# Side-chain substitutions in a minibinder against an Actinomycetes methyltransferase

The target was a methyltransferase from Actinomycetes.

Target sequence: MTEADFLDSTRASYDAMALDYDERFRDELAAQTLERAVFAGFAELVRDAGGGPVADVGSGPGRVTAHLHGLGLSVYGIDLSPRMVELARREHPGLRFEEGSMLALDIPDGTLAAVVAWYSTIHIPQERLPDVFAEFHRVLAPGGYALVGFQVGDEQRVYTEAFGHEVSLTFRRWQPDRIAELLAGAGLPVRARTFREPERWEPTPQASLIARKPLPPADDQPAGNQPAGNPAVGNPGAAS

Starting binder sequence: GKKIYTIDFIFDSKAESDELRDRFRGRVEAADDPDDPDIRFLKQIVKVLERASASDETVFTEEFVLDGKTYRVTVKF

Modelled complex:
């Protein structure tokens, strides 16, 4: 499947099922203590690094966007589906949502404090994940964070129907070590990770990774924004 | 059996870990409901980070049980 074909298919599928998706998953985060703790820790890391704008990429109906906003982040959502964007704006009228693709973000270089892809890389062919993570690296300010959440595995599932709608979706599972390698190869070494065994209703374990774009050498940093860490790609060092 | 949920922190220094611990502690102290499940979880993370900071080890691992689930937390410096 070419890039245009899978993007068009994904867009059309989520457009068809936007309302049903929102209804089905409205309360899922409330039941997920570890995942809420991940978001809380992520928010503290972003604030500790100086704060700034955060993009929730693959935001769907905006539940994660709203949760991160409730944690005090300056966050907005980006989704491939115009119907998801419309729904998110209606459900969360105080928050900004835009149509866009994680393969080509309409965001200037080095402007984000953080980027989030919560279960949204699962539609991207694995050979294109380096392109996604290169975009994350490009849009992040030095010292900025990326959060990626996903189902653990090596397989994919193809769905042709969801919620009574015809769809064409491929759901991919990832090995955490492999995703961590791809992130590091894009200049985003992992700083925290979680792994949890599946609940009885879940088919696989669940994982999340928090990665950080290193700071440049100290003589390139703006005054007053100098975290204690030593920014080095693929080799985090001690620094003060 | 027993399900183990893992959380790995990778810090550049104990100072970085101490700063995150202090932010988590502040959130715990500011909470309106100390029995909120998220606050109870965060209290446990604070304890692990405190013990990791006091340890001489460059890799510190501790487990805790909360609400019937076992969490294994590893802190690397």
């Amino acid at each position: 499947m070419t890039e245009a074909d899978f993007l068009d298919s994904t867009r059309a599928s989520y457009d068809a099922m936007a309302l049903d998706y929102d209804e089905r998953f409205r309360d899922e985060l409330a039941a997920q203590t570890l995942e809420r703790a991940v978001f809380a820790g992520f928010a503290e890391l972003v604030r500790d690094a100086g704060g700034g704008p955060v993009a929730d990429v693959g935001s769907g109906p905006g539940r994660v966007t709203a949760h991160l906003h409730g944690l005090g982040l300056s966050v907005y959502g980006i989704d491939l589906s115009p119907r998801m964007v419309e729904l998110a704006r209606r459900e969360h009228p105080g928050l900004r949502f835009e149509e866009g693709s994680m393969l080509a973000l309409d965001i200037p270089d080095g402007t984000l404090a953080a980027v989030v892809a919560w279960y949204s890389t699962i539609h991207i062919p694995q050979e294109r994940l380096p392109d996604v993570f290169a975009e994350f690296h490009r849009v992040l300010a030095p010292g900025g964070y990326a959060l990626v959440g996903f189902q653990v595995g090596d397989e994919q599932r193809v769905y042709t129907e969801a919620f009574g709608h015809e769809v064409s979706l491929t759901f991919r599972r990832w090995q955490p070590d492999r995703i961590a390698e791809l992130l590091a190869g894009a200049g985003l070494p992992v700083r925290a990770r979680t792994f949890r065994e599946p609940e009885r209703w879940e088919p696989t374990p669940q994982a999340s990774l928090i990665a950080r774009k290193p700071l440049p050498p100290a003589d390139d940093q703006p005054a007053g924004n100098q975290p204690a860490g030593n920014p080095a790609v693929g080799n985090p060092g001690a620094a003060s | 059996g027993k399900k183990i949920y893992t959380i790995d922190f990778i810090f550049d220094s104990k100072a970085e870990s101490d700063e995150l611990r202090d932010r988590f502690r502040g959130r715990v102290e500011a909470a309106d409901d100390p029995d909120d499940p998220d606050i109870r979880f965060l209290k446990q993370i604070v304890k692990v980070l405190e013990r990791a900071s006091a340890s001489d080890e460059t890799v510190f691992t501790e487990e805790f049980v909360l609400d019937g689930k076992t969490y294994r937390v590893t802190v690397k410096f």

All structures and changes in binding described here were predictions, not measurements.

1. The first design combined Asp8→Met and Arg23→Tyr. Asp8, on the binder's first strand, lay against target Arg193 and shared a backbone hydrogen bond with it. Arg23, on the binder's first helix, formed salt bridges with target Glu44 and Asp48. Predicted affinity decreased sharply, and the starting sequence remained the working design. The variant could not be placed reliably on the target. Removing a positive charge from an acidic patch was a plausible cause, although either substitution could have contributed.

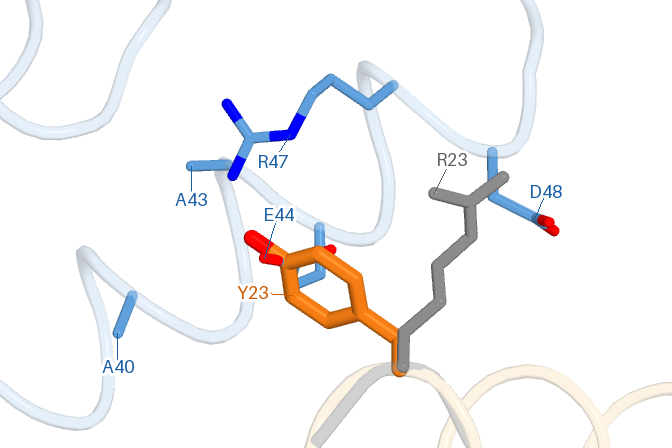
Arg23→Tyr, overlaid on the earlier pose, with the old side chain in gray, the new one in orange, and target residues including Glu44, Arg47 and Asp48 in blue. Here and below, any dashes link polar atoms that lie close in one sampled model; the text follows the consensus of the predictions, so the two can differ.

2. Thr6→Glu changed a binder strand residue whose backbone was hydrogen-bonded to that of target Phe195. Predicted affinity decreased, so threonine stayed. Glu6 preserved the bond and rested against Phe195, while binder Asp8 gained a salt bridge to target Arg193. These contacts did not explain the loss. One possibility was that threonine, whose β-branched side chain favors an extended backbone, supported the strand better.

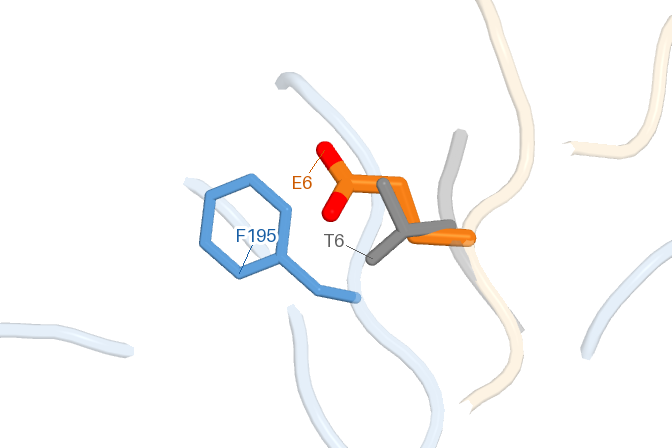
Thr6→Glu beside target Phe195.

3. Arg23→His and Arg27→Tyr replaced two arginines on the binder's first helix. Arg23 had paired with target Glu44 and Asp48, whereas Arg27 only grazed target Ala40 and Leu71. The result was a large decrease in predicted affinity, and neither substitution was kept. His23 still touched both acids and hydrogen-bonded to Asp48, and Tyr27 lay against Glu44, but the salt bridges were gone. Histidine is mostly uncharged at neutral pH, which suggested that contact alone could not replace charge here.

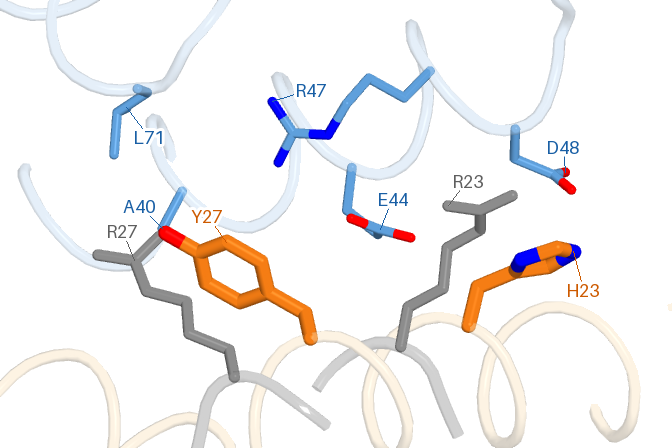
Arg23→His and Arg27→Tyr with target Ala40, Glu44, Arg47, Asp48 and Leu71.

4. Asp12→Lys and Arg23→Glu reversed two binder charges. Asp12, in a loop, had formed a salt bridge with target Arg191, as Arg23 had with target Glu44 and Asp48. Predicted affinity decreased steeply, and the working design stood. No dependable bound structure emerged. Each new side chain would have faced target groups of its own charge, making repulsion at either site a likely reason.

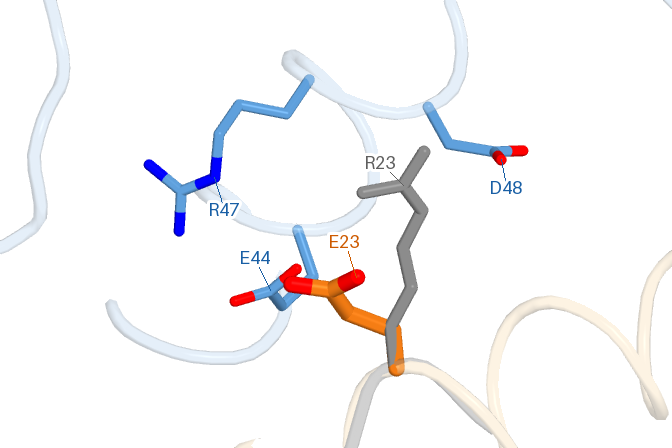
Arg23→Glu, overlaid on the earlier pose, near target Glu44, Arg47 and Asp48.

5. Ile7→Thr was paired with Phe41→Trp. Ile7 reached from the binder's first strand to target Leu34 and Thr194, and Phe41, on the binder's second helix, covered target Ala37. This design was set aside after a large decrease in predicted affinity. Its position on the target was too uncertain to assign contacts. Threonine may have been too small and polar for the site beside Leu34, or tryptophan too bulky for the surface at Ala37.

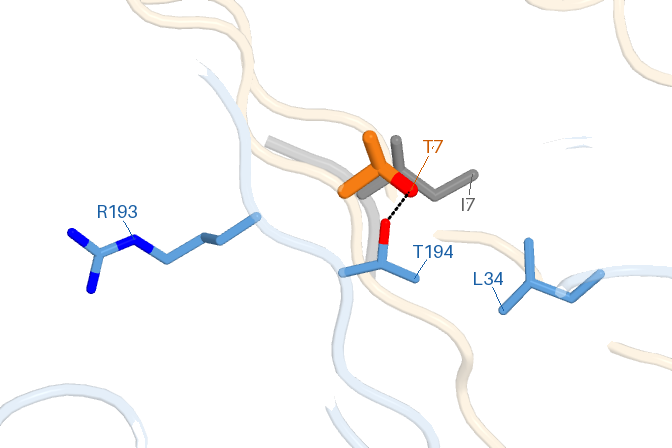
Ile7→Thr with target Leu34, Arg193 and Thr194.

6. Ile7→Tyr and Arg23→Tyr put aromatic rings where the binder had met target Leu34 and Thr194 through isoleucine, and target Glu44 and Asp48 through arginine. Predicted affinity decreased greatly, and both original residues were retained. Without a trustworthy model of the complex, the cause could only be inferred: tyrosine might have crowded the space at position 7, and it offered no positive charge at position 23.

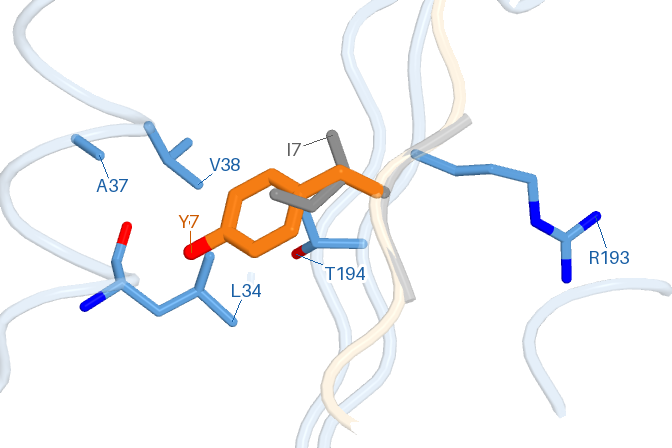
Ile7→Tyr, overlaid on the earlier pose, among target residues including Leu34, Val38 and Thr194.

7. Phe24→Leu altered a residue on the binder's first helix that lay against target Gly41 and Glu44. Predicted affinity increased, and this became the working design. Leu24 touched Glu44 but no longer Gly41. Nearby, binder Arg23 gained contact with target Arg47, and binder Arg27 formed a hydrogen bond to the backbone of target Leu71. The smaller side chain probably let the helix settle so that its neighbors reached the target more easily.

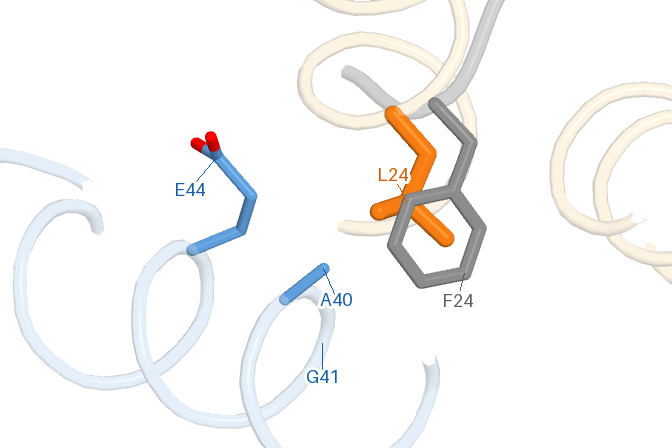
Phe24→Leu facing target Ala40, Gly41 and Glu44.

8. Ile4→His and Ile7→Arg both fell on the binder's first strand. Ile4 had only brushed target Phe195 and Glu197, while Ile7 nestled against target Leu34 and Thr194. A sharp decrease in predicted affinity left the working design as it was. The binding arrangement could not be resolved. A long, charged side chain beside Leu34 was the likelier culprit, consistent with the other designs that replaced Ile7, though each of those also carried a second substitution.

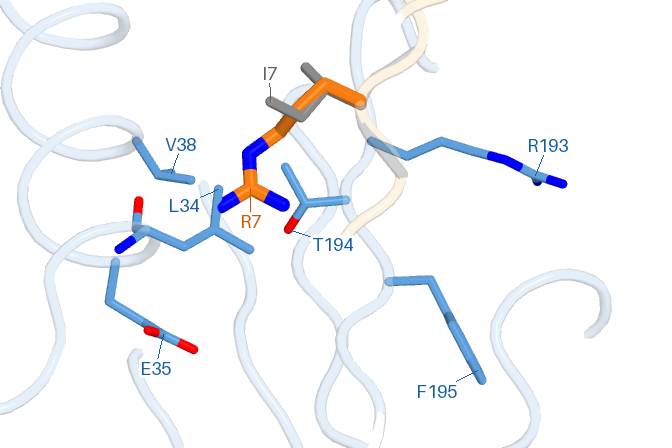
Ile7→Arg, overlaid on the earlier pose, near target residues including Leu34, Glu35 and Thr194.

9. Asp8→Gly removed the binder side chain lying on target Arg193, and Glu19→Asp shortened a binder acid that sat near the like charge of target Asp48. Predicted affinity was essentially unchanged, and the pair was not adopted. Gly8 kept the backbone hydrogen bond to Arg193, Asp19 remained near Asp48, and binder Tyr5 lost contact with target Leu34. Position 8 seemed to act mainly through its backbone, while exchanging acids at position 19 presumably left the repulsion in place.

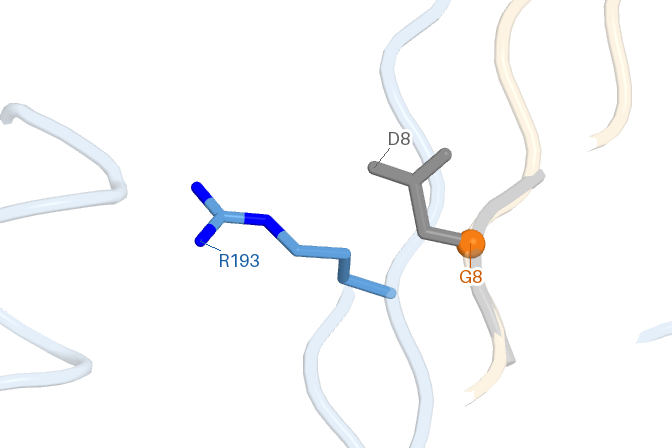
Asp8→Gly beside target Arg193.

10. Ile10→Arg came with Gly26→Glu. Binder Ile10 had rested on target Arg191 and hydrogen-bonded to it through the main chain, whereas Gly26, in the binder's first helix, had no lasting contact with the target. There was no appreciable change in predicted affinity, and neither substitution was carried forward. Arg10 preserved the contacts with Arg191, Glu26 stayed clear of the target, and binder Glu19 came against target Asp48. The tolerance at position 10 probably reflected bonds that needed no particular side chain.

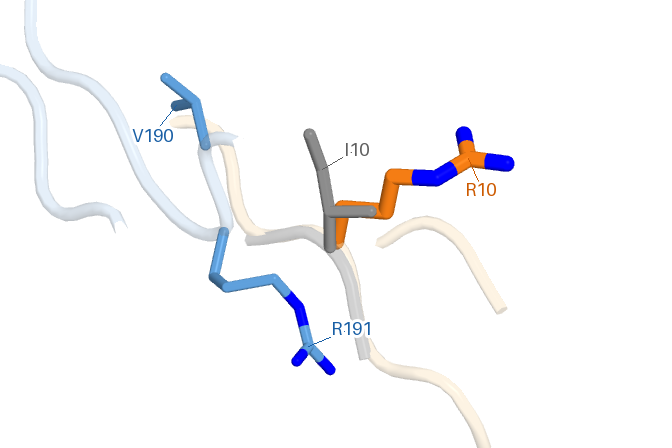
Ile10→Arg with target Val190 and Arg191.

11. This design joined Tyr5→Leu to Pro37→Ser. Tyr5, on the binder's first strand, had lain against target Leu34 and Arg196 and hydrogen-bonded to target Glu199. Pro37, at the start of the binder's second helix, had skimmed target Thr33. Predicted affinity decreased substantially, and the design was dropped. Leu5 still touched Leu34 and Arg196 but could not bond to Glu199, while Ser37 gained a hydrogen bond to target Arg36. Losing tyrosine's ring and hydroxyl, proline's rigidity, or both apparently outweighed that gain.

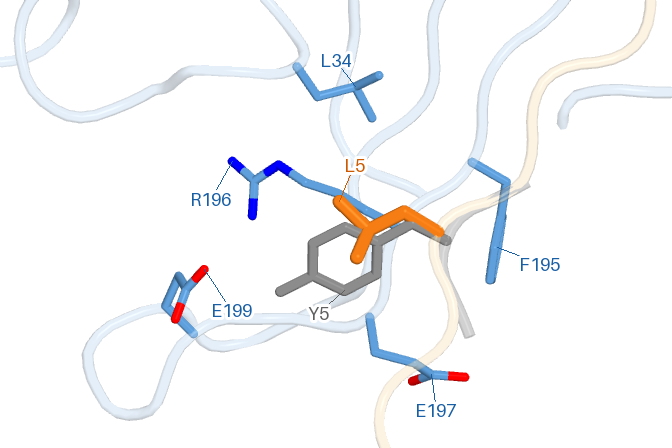
Tyr5→Leu among target residues including Leu34, Arg196 and Glu199.

12. Asp8→Glu lengthened the binder acid that lay on target Arg193 and paired with its backbone. Predicted affinity stayed about level, so aspartate remained. Glu8 kept those contacts and added a salt bridge to Arg193, and binder Glu19 came into contact with target Asp48. The new bridge may have contributed little because pairing flexible, charged side chains costs both hydration and freedom of movement.

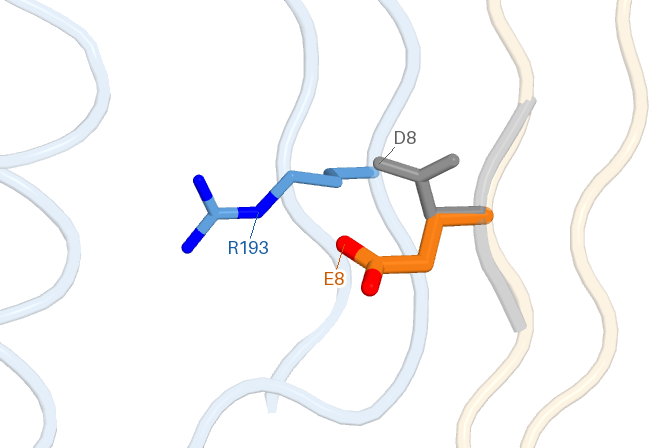
Asp8→Glu next to target Arg193.

13. Leu24→Ile and Asp38→Ala changed one residue in each of the binder's first two helices. Leu24 had touched target Glu44, and Asp38 had lain against target Arg36 in a salt bridge. Predicted affinity increased, and both substitutions entered the working design. Ile24 made only glancing contact with Glu44, while Ala38 fitted against target Arg36 and Ala37. Binder Asp36 took over the bridge to Arg36. Binder Pro37 settled onto target Thr33, which binder Phe41 no longer touched, and binder Arg27 leaned on target Leu71. The pair seemed to improve the overall fit, but their separate contributions were unknown.

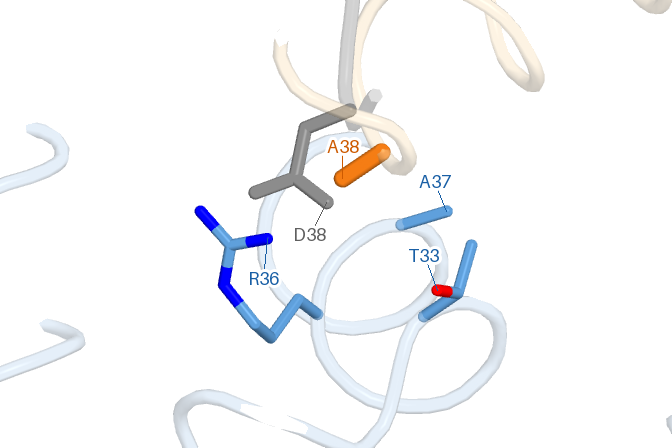
Asp38→Ala with target Thr33, Arg36 and Ala37.

14. Asp8→Glu was repeated in the updated working design, where Asp8 still touched target Arg193 and bonded to its backbone. Again predicted affinity hardly moved, and the substitution was not kept. Glu8 reproduced the existing contacts, this time without a salt bridge. Taken with the glycine variant, this suggested that the side chain at position 8 mattered little.

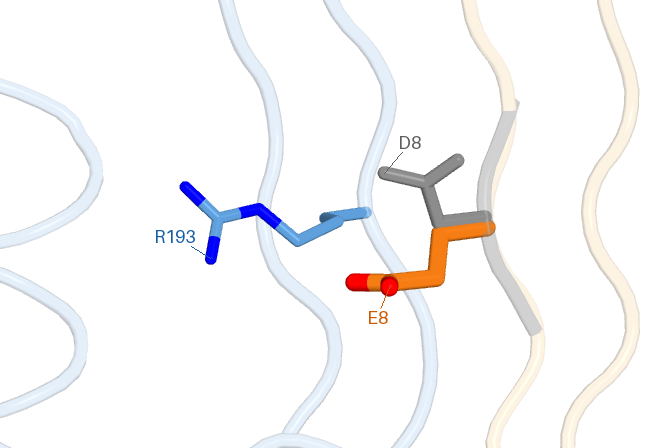
Asp8→Glu and the neighboring target residue Arg193.

15. Pro37→Leu and Phe41→Tyr both lay in the binder's second helix, where Pro37 had contacted target Thr33 and Phe41 had covered target Leu34 and Ala37. Predicted affinity showed a large decrease, and the working design was retained. The new residues touched the same partners, binder Arg27 gained contact with target Ala40, and binder Lys69 lost its salt bridge to target Glu199. These shifts did not clearly account for so large an effect. Tyrosine's hydroxyl may have suited the nonpolar patch poorly, or proline may have been needed to shape the start of the helix.

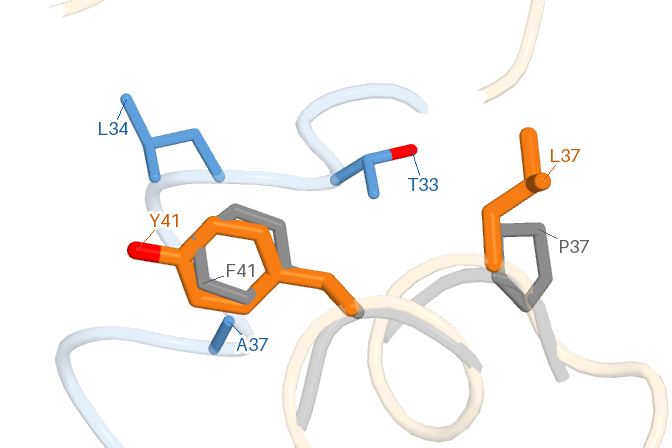
Phe41→Tyr and Pro37→Leu opposite target Thr33, Leu34 and Ala37.

16. Glu19→Tyr replaced the binder acid near target Asp48, and Leu42→Arg replaced a residue of the binder's second helix that rested on target Ala37. Predicted affinity decreased sharply, and both were discarded. Tyr19 found no stable partner, Arg42 formed a salt bridge with target Glu44, and the binder shifted. Its Ile10 gained contact with target Val190 and Arg193, but its first helix lost the packing of Leu20 on target Leu45 and of Arg23 on Glu44, along with the hydrogen bond from Arg27 to target Leu71. Arg42 may have drawn the binder out of position by competing for Glu44.

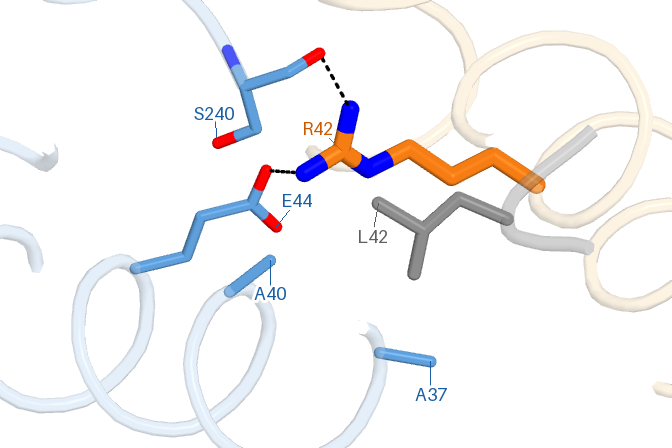
Leu42→Arg with target residues including Ala37, Ala40 and Glu44.

17. Glu19→Arg was combined with Phe41→Leu. Binder Glu19 had sat close to the like charge of target Asp48, and binder Phe41 had lain over target Leu34 and Ala37. An increase in predicted affinity made this the working design. Arg19 formed a salt bridge with Asp48, and Leu41 reached target Thr33 as well as Leu34 and Ala37. Binder Ala38 lost contact with Ala37, and the bridge from binder Lys69 to target Glu199 disappeared, suggesting that it was dispensable. Turning repulsion into attraction and fitting a smaller nonpolar side chain were both plausible benefits, but neither was tested alone.

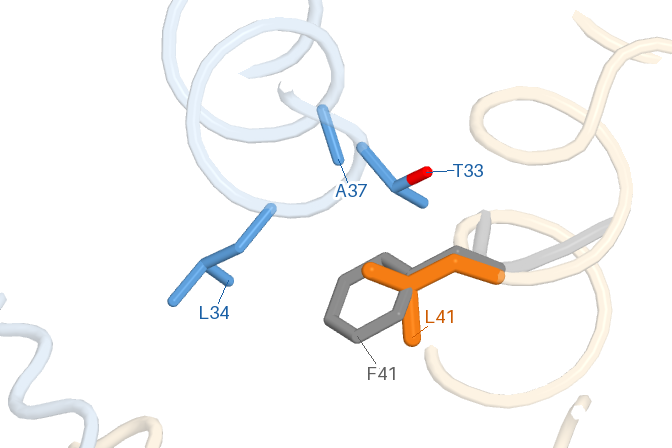
Phe41→Leu against target Thr33, Leu34 and Ala37.

Design 17 was the best overall, with a predicted affinity far above that of the starting binder. It carried Glu19→Arg, Phe24→Ile (by way of leucine), Asp38→Ala and Phe41→Leu.

Final binder sequence: GKKIYTIDFIFDSKAESDRLRDRIRGRVEAADDPDDPAIRLLKQIVKVLERASASDETVFTEEFVLDGKTYRVTVKF

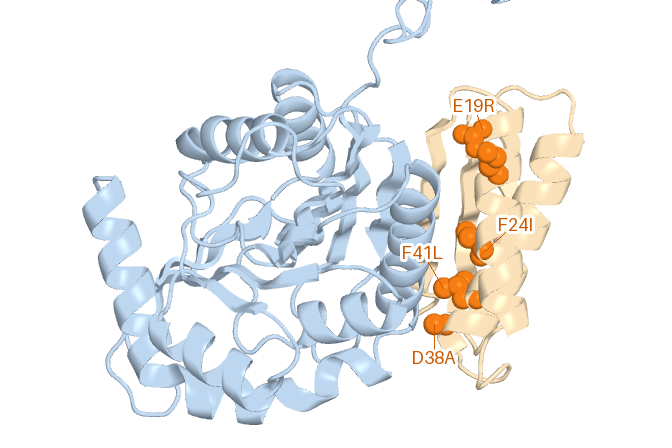
The whole final complex, with the target in pale blue, the binder in pale orange, and side chains that differ from the start as orange spheres.

The predictions favored a binder whose first strand paired with the target's strand, through backbone bonds from binder positions 6, 8 and 10 to target Phe195, Arg193 and Arg191. Positions 8 and 10 tolerated other side chains, whereas position 6 did better with threonine than glutamate. The best designs kept nonpolar Ile7 against target Leu34 and Thr194, Tyr5 bonded to target Glu199, and the acids Asp12 and Glu16 paired with target Arg191.

Along the target's helix, the predictions favored matching the chemistry of each stretch. Acidic target Glu44 and Asp48 were best met by arginines at binder positions 19, 23 and 27, with leucine or isoleucine in place of phenylalanine at 24. Target Thr33, Leu34 and Ala37 suited compact nonpolar partners, namely binder Pro37, Leu41 and Leu42, while binder Ala38 and Asp36 engaged target Arg36.

The changes to avoid, according to these predictions, were removing the positive charge at binder position 23, placing polar or charged side chains at 7 or 42, enlarging the ring at 41, and replacing Tyr5 or Pro37. Each of those warnings came from paired substitutions, so the evidence was firmest at positions 7 and 23, where several different replacements all accompanied large decreases in predicted affinity.